Designing a minibinder against LuxN

The target is the autoinducer 1 sensor kinase/phosphatase LuxN from Rhodobacterales.

Target sequence: MRALRKILLVEDDDFTRYMMREIIATLDIQAEIAANGQEGVDRLMADPADFGLVLMALHMPVMSGIDATRIIRATRPAPPSDVPIIAVTADVAYHNDVVISKLGMNGFTPKPLTPGLLLHMVDRFCQPDPSQPR

Starting binder sequence: NPESKLTKEQVLAIIRRLKEAYPEIKGKLEEIGQEKDPEALFKKLIKFPVKDAPDAYDDFYEIVQEVRNQ

Here is the predicted structure of the unmutated complex.
């Protein structure tokens, strides 16, 4: 059993964030939620090593998930520039590994982000806490 | 709190539609529906597919969005 770093969920819909808070609490996942790309970038930059996975909505006001990803990938040092970023979107044009990779992301998952998909993404991509012994 | 925007009528409508779609869990949905506080009722309804009916989550989400948009 390994402790994982927190996830950062970036989602602009207030109701979707409300539902995700309840799901995250039920699943006992360590997570923080940001309301737009700018808020997500600011939170990640404040404590770069805290997060092992970013679940990033693409189409958001203020700052898109695409622009947020560009900023994160350009930041020095790593972390956070190497954090796994998974696109969360209903837009089928982005349900393509080649398209996603060109944006600097590590994968995608469709909306809605179901409890099963959330657990799968955490298991597959979330980086472990380096302070935890094996 | 603007994040909990559903009315009691909306939450009960969601439960009714779930009972119609998933008669095998009707009893559990009726148990959840006994909660009198609308926010607590909806929180139980969110948690229920996570724990007891994971196959129902996509339909739950779609029904919630349809009811919100009426």
């Amino acid at each position: 059993m390994r402790a994982l770093r927190k996830i950062l969920l970036v989602e602009d819909d207030d109701f979707t964030r409300y539902m995700m808070r309840e799901i995250i609490a039920t699943l006992d996942i360590q997570a923080e939620i940001a309301a737009n790309g700018q808020e997500g970038v600011d939170r990640l930059m404040a404590d770069p090593a805290d997060f092992g996975l970013v679940l990033m909505a693409l189409h958001m006001p203020v700052m898109s998930g695409i622009d947020a990803t560009r900023i994160i990938r350009a930041t020095r040092p790593a972390p956070p520039s190497d954090v796994p970023i998974i696109a969360v979107t209903a837009d089928v044009a982005y349900h393509n590994d080649v398209v996603i990779s060109k944006l600097g992301m590590n994968g995608f998952t469709p909306k809605p982000l179901t409890p099963g998909l959330l657990l799968h993404m955490v298991d597959r991509f979330c980086q472990p806490d380096p302070s935890q012994p094996r | 709190n603007p994040e909990s925007k559903l009315t009691k009528e909306q939450v009960l409508a969601i439960i009714r539609r779930l009972k119609e779609a998933y008669p095998e869990i009707k009893g559990k949905l009726e148990e959840i529906g006994q909660e009198k506080d609308p926010e607590a009722l909806f929180k139980k309804l969110i948690k229920f597919p996570v724990k007891d009916a994971p196959d129902a989550y996509d339909d739950f989400y779609e029904i919630v969005q349809e009811v919100r948009n009426q």

All structures and binding effects here are computed predictions, not measurements.

Problem. The first variant is K43H/K51N. In the starting binder, which serves as the baseline, Lys43 of helix 3 lies against target Tyr18 and forms a salt bridge with target Glu22, while Lys51 rests on target Thr26. Is this variant a predicted gain or loss for binding?

Solution. Seemingly a loss, and the baseline stays. The variant cannot be placed reliably on the target. Histidine is shorter than lysine and mostly uncharged, so the salt bridge may suffer, but either substitution could be responsible.

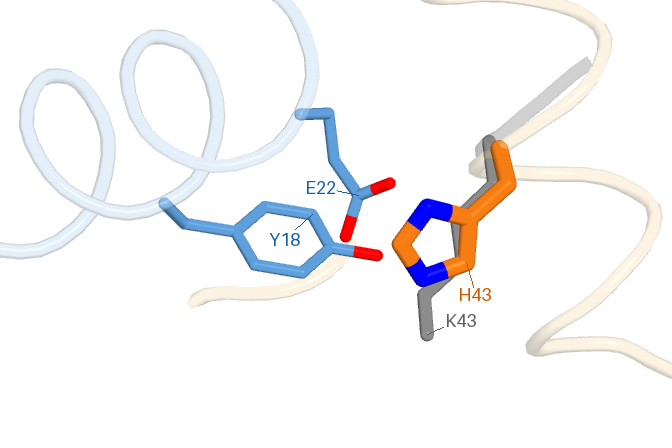
K43H is laid onto the baseline pose near target Tyr18 and Glu22, with the old side chain gray, the new one orange and target residues blue. Only one of the repeated predictions is pictured each time, with dashes for its possible hydrogen bonds; the text goes by what most predictions agree on, which may be fewer bonds.

Problem. V64I adds a carbon to binder Val64, a helix 4 residue that sits against target Phe15. Is the variant predicted to improve on the baseline?

Solution. No, it is a large step backward and is dropped. No dependable binding arrangement emerges, which suggests that this particular design does not readily accommodate the larger side chain.

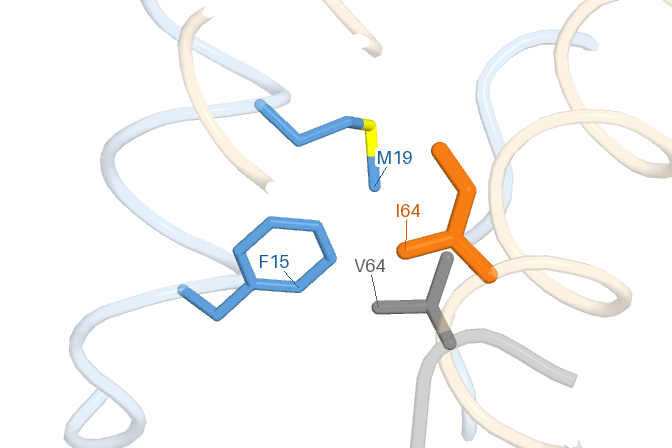
V64I is shown with target Phe15 and Met19.

Problem. Binder Glu3, in the opening loop, forms a salt bridge with target Arg21, and binder Phe60 of helix 4 touches target Met19. Does E3K/F60W strengthen the binder's modelled hold?

Solution. No, predicted binding weakens, and the baseline stands. The variant's position on the target is uncertain. Lysine could repel the arginine and tryptophan could crowd the methionine, but the two effects cannot be separated.

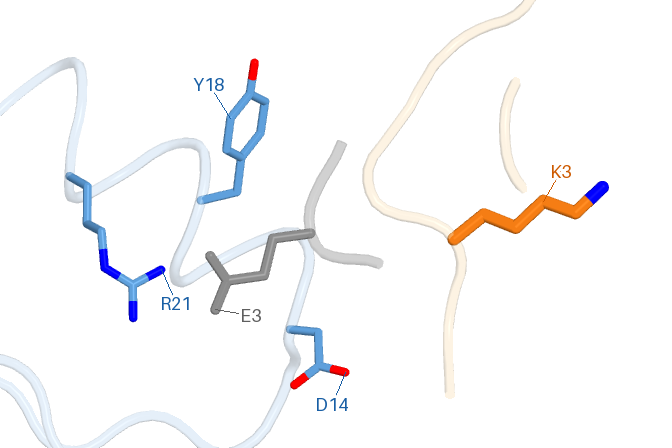
E3K is laid onto the baseline pose near target Asp14, Tyr18 and Arg21.

Problem. Binder Phe42 of helix 3 meets target Phe15 and Tyr18, while binder Tyr57 of helix 4 covers target Ile23, Thr114 and Pro115. Would you expect a gain or a loss from F42A/Y57F?

Solution. A large predicted loss, with no trustworthy pose, so neither substitution is kept. Alanine removes a whole ring from an aromatic cluster, a plausible cause, although the missing hydroxyl at position 57 may matter too.

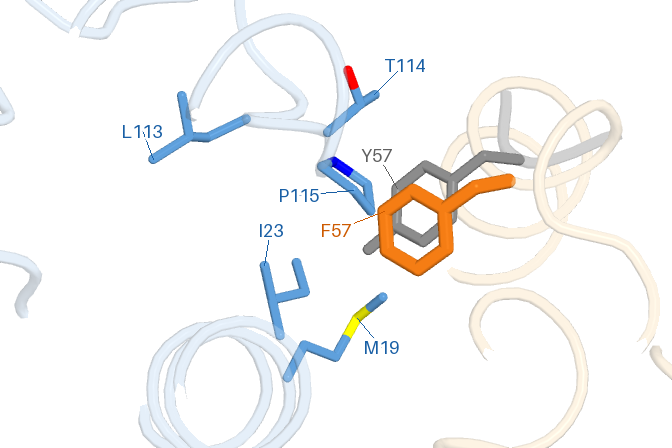
Y57F is shown with target Met19, Ile23, Leu113, Thr114 and Pro115.

Problem. Q65M puts a nonpolar side chain in place of binder Gln65, a helix 4 residue with no lasting target contact. Is it a predicted improvement on the baseline?

Solution. No, it is a step backward, and glutamine stays. The modelled complex is too uncertain for contacts to explain why.

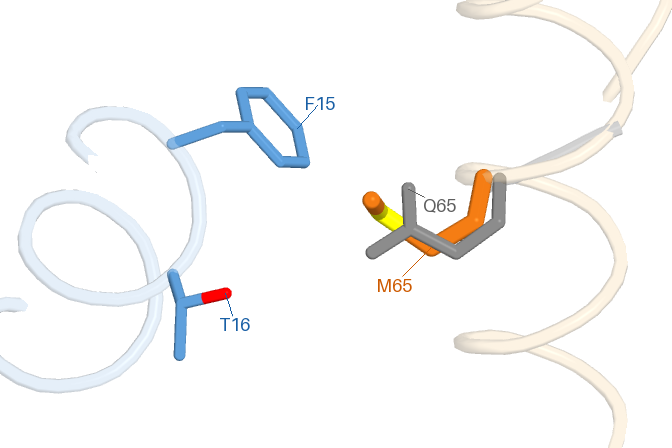
Q65M is laid onto the baseline pose near target Phe15 and Thr16.

Problem. Binder Ala21 lies in helix 1, away from the target. Does A21L strengthen the predicted hold?

Solution. No, predicted binding stays roughly where it was, and the baseline is unchanged. Leucine does not reach the target either, and its bulk appears to be tolerated.

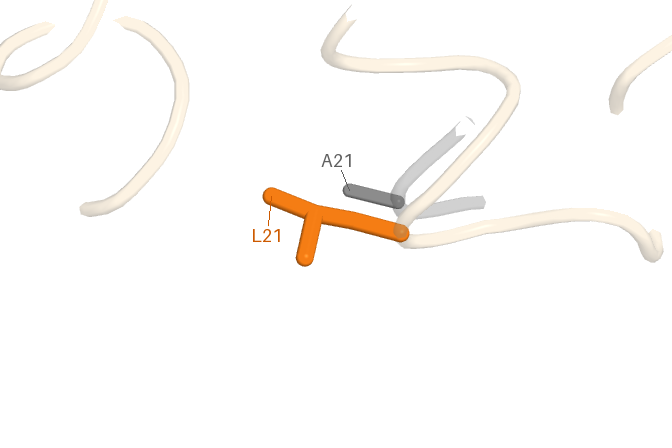
A21L is shown with no target residue close enough to draw.

Problem. Binder Leu41 sits in helix 3 and makes no consistent contact with the target. In your view, is L41M a gain or a loss?

Solution. A large predicted gain, and L41M becomes the baseline. Met41 also stays off the target, so direct contacts do not explain the result. The flexible, unbranched side chain may help the binder's helices settle in a way that better presents neighboring Phe42 and Lys43.

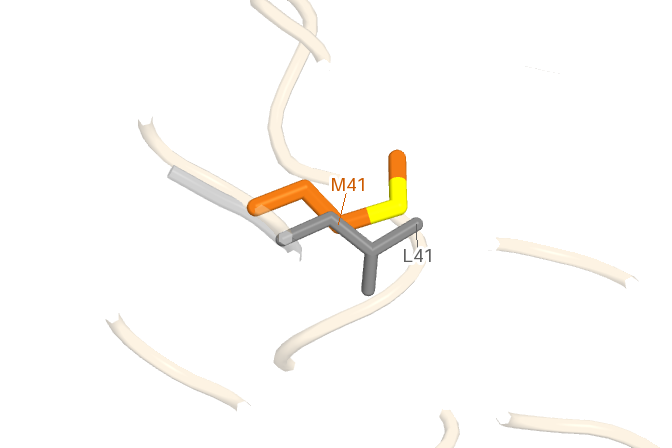
L41M is shown with no target residue within drawing range.

Problem. Binder Lys47 of helix 3 only grazes target Thr26, and binder Arg68 of helix 4 lies against target Phe15. Is K47R/R68G predicted to improve on the baseline?

Solution. No, it is a step backward and is set aside. Arg47 gains a salt bridge with target Glu22 and leans on Thr26, but Gly68 hardly reaches target Phe15. The binder shifts, so that its Glu3 pairs with target Arg21 and its Ile46 and Tyr61 meet target Ile23. Meanwhile binder Lys43 loses its bridge to Glu22, binder Ser4 leaves target Tyr18, and binder Tyr57 leaves Ile23. The Arg47 bridge may merely replace the old one, while glycine gives up cover for Phe15 and could loosen the helix end.

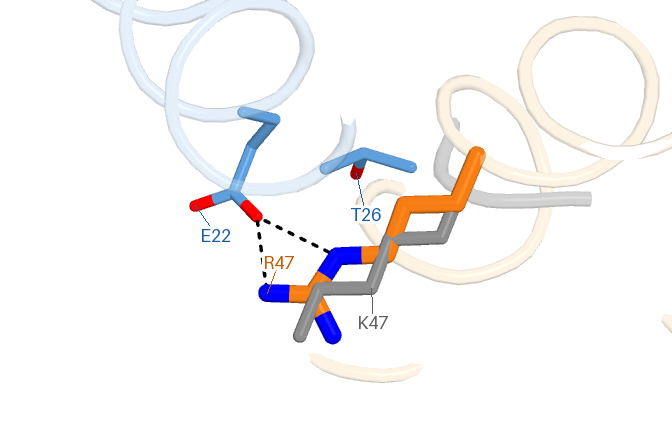
K47R is shown with target Glu22 and Thr26.

Problem. V64N puts a polar amide where binder Val64 touches target Phe15. Does it strengthen the binder's modelled grip?

Solution. No, predicted binding gets much weaker, and valine stays. No reliable pose is found. Asparagine is probably a poor partner for the nonpolar ring, and it is also unfavorable within helices.

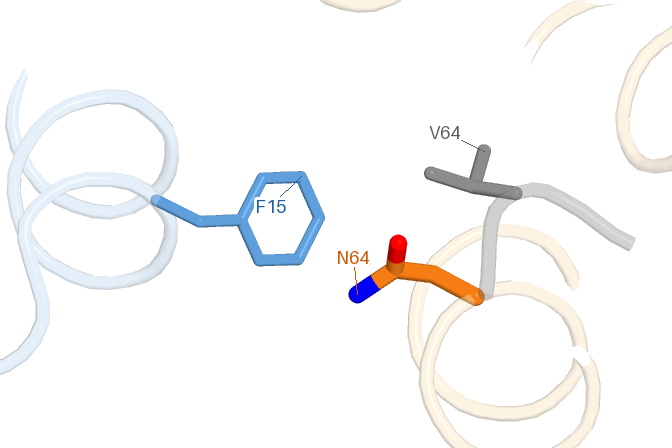
V64N is shown with target Phe15.

Problem. Binder Lys19 and Ala21 both belong to helix 1, and neither engages the target. Is K19A/A21L a predicted gain or loss?

Solution. Seemingly a gain, and both substitutions join L41M in the baseline. Neither new residue reaches the target. Binder Lys51 parts from target Thr26 and binder Phe60 from target Met19, so the contacts do not account for the gain. An effect on the binder's own fold is possible. A21L alone makes little difference in the starting design, which hints at K19A or the combination, but the background has since changed.

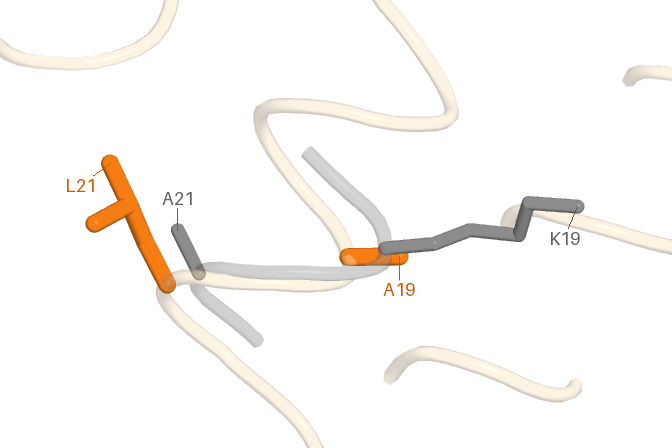
K19A and A21L are shown with no target residue near enough to draw.

Problem. Binder Ile15 of helix 1 has no stable target contact, whereas binder Tyr57 spans target Ile23, Thr114 and Pro115. Is I15L/Y57L expected to be an improvement on the baseline?

Solution. No, it is a large predicted step backward and is discarded. Leu15 stays off the target, and Leu57 retains only Pro115. Binder Lys43 loses target Glu22, and binder Ile46 loses target Met19. New contacts do not compensate: binder Leu6 meets target Phe15, and binder Asp58 touches target Thr114 and hydrogen-bonds to the backbone of Gly116. Leucine probably cannot span the patch as a ring does, though I15L may share the blame.

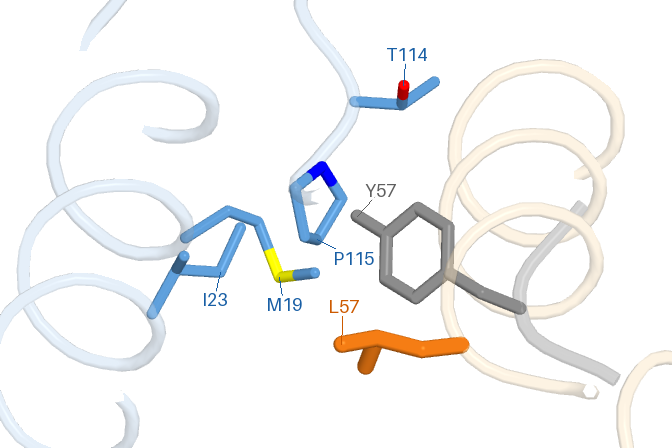
Y57L is shown with target Met19, Ile23, Thr114 and Pro115.

Problem. V64I is now made on the K19A/A21L/L41M baseline, where binder Val64 still rests on target Phe15. Does it strengthen the predicted hold here?

Solution. No, predicted binding is much weaker, and the baseline stands. Ile64 keeps Phe15. Binder Ile46 gains target Phe15, binder Tyr57 gains target Met19, and binder Tyr61 hydrogen-bonds to target Thr16. However, binder Phe42 leaves Met19, and binder Lys43 no longer lies against target Tyr18 and Glu22. In this setting, the added bulk seems to disturb the seating of helix 3.

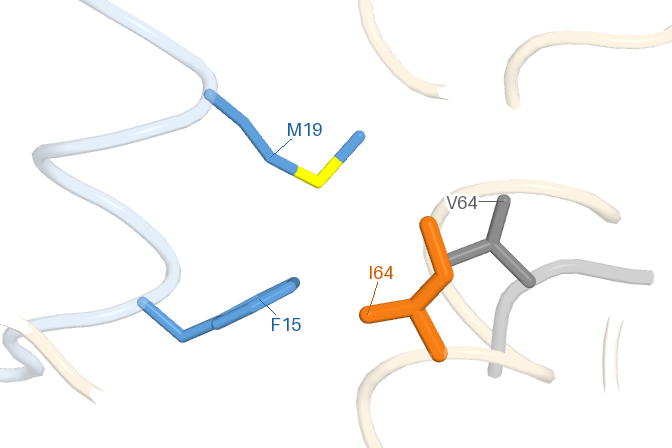
V64I is shown beside target Phe15 and Met19.

Problem. In helix 3, binder Phe42 touches target Phe15, Tyr18 and Met19, and binder Ile46 touches target Met19 and Glu22. Would you call F42W/I46L a gain or a loss?

Solution. A large predicted loss, so it is not carried forward. Trp42 contacts and hydrogen-bonds to target Tyr18 but abandons Phe15 and Met19. Leu46 keeps the old partners and adds Tyr18, and binder Tyr61 picks up Met19. Binder Lys43 loses Tyr18 and Glu22, salt bridge included. Together, the larger ring and altered branching probably fit this surface less well.

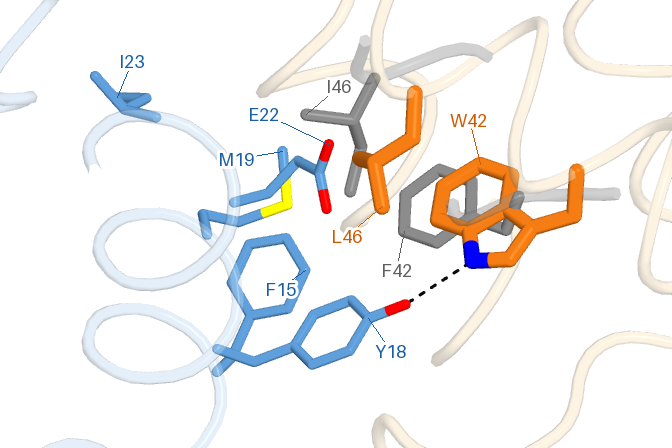
F42W and I46L are shown with target Phe15, Tyr18, Met19, Glu22 and Ile23.

Problem. Binder Pro38 sits near the start of helix 3, clear of the target. Is P38A predicted to improve on the baseline?

Solution. No, it is a large step backward, and proline stays. There is no dependable pose from which to read contacts. Proline often suits the first turn of a helix, and its rigidity may help orient this one.

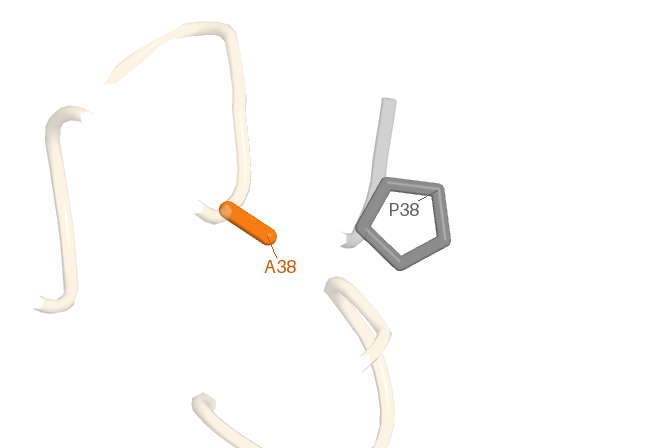
P38A is shown with no target residue close enough to draw.

Problem. Binder Pro49 of helix 3 makes no sustained target contact, and binder Val64 touches target Phe15. Does P49I/V64I strengthen the modelled hold?

Solution. Yes, predicted binding strengthens, and both substitutions enter the baseline. Ile49 stays off the target, while Ile64 reaches target Met19 as well as Phe15. Since V64I alone does much worse on the same baseline, P49I makes the difference for Ile64. Replacing proline may relax helix 3 so that the larger side chain fits, although the effect of P49I alone is unknown.

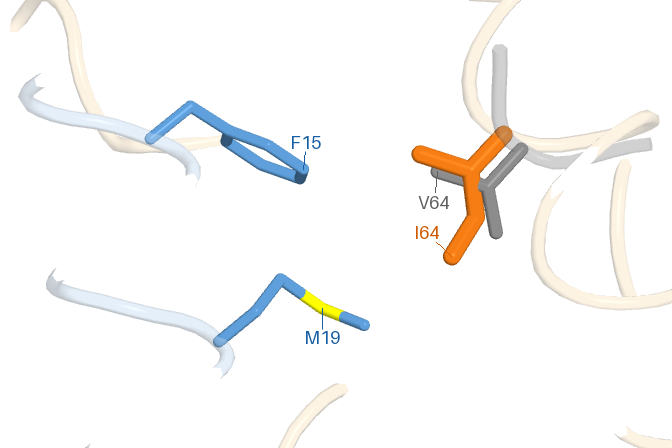
V64I is shown next to target Phe15 and Met19.

Problem. In helix 4, binder Tyr61 rests on target Pro112, and binder Gln65 now brushes target Phe15. Is Y61L/Q65L a predicted gain or loss?

Solution. Seemingly a loss, and the baseline stays. Leu61 still meets Pro112, but Leu65 has no lasting target contact, and binder Ser4 slips off target Tyr18. An aromatic ring may suit proline better, or position 65 may prefer a polar residue, which would also fit Q65M.

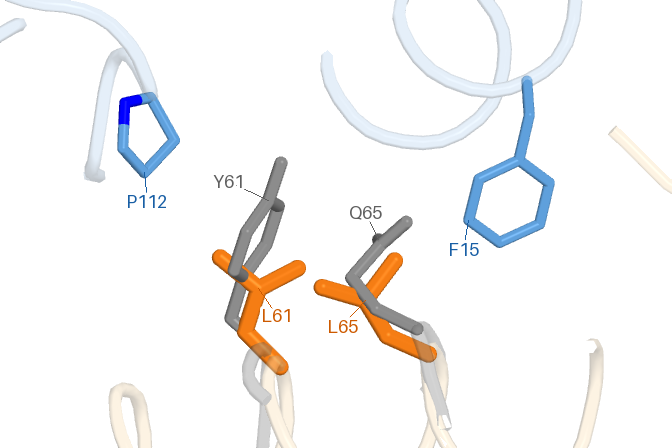
Y61L and Q65L are shown with target Phe15 and Pro112.

The best design overall is K19A/A21L/L41M/P49I/V64I. It is predicted to bind far better than the starting design, and its interface is modelled with confidence.

Final binder sequence: NPESKLTKEQVLAIIRRLAELYPEIKGKLEEIGQEKDPEAMFKKLIKFIVKDAPDAYDDFYEIIQEVRNQ

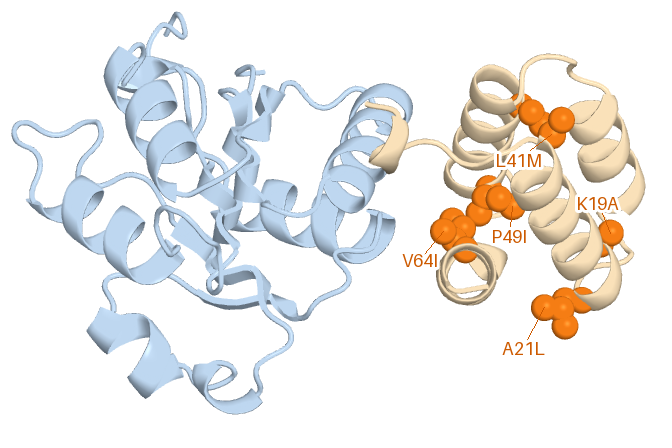
The final complex shows the target in pale blue and the binder in pale orange, with side chains that differ from the start as orange spheres.

The predictions favor a largely nonpolar face on binder helices 3 and 4. Aromatic rings appear to suit binder position 42 (against target Phe15, Tyr18 and Met19), position 57 (against target Ile23, Thr114 and Pro115) and position 61 (against target Pro112), though each is varied only alongside another substitution. Branched nonpolar side chains fill in: binder Ile46 meets target Met19 and Glu22, binder Val50 meets target Thr26, Leu27 and Pro115, and position 64 covers target Phe15 with valine, or with isoleucine when P49I accompanies it. At the edges, binder Lys43 supplies a positive charge for target Glu22, binder Leu6 and Arg68 add cover for Phe15, and binder Ser4 touches Tyr18.

Away from the interface, the predictions favor binder Met41, the Ala19 and Leu21 pair, and keeping Pro38. They disfavor asparagine at position 64, methionine at position 65, and variants that shrink or enlarge the ring at position 42 or pull Lys43 away from target Glu22, even when a new hydrogen bond or salt bridge appears elsewhere.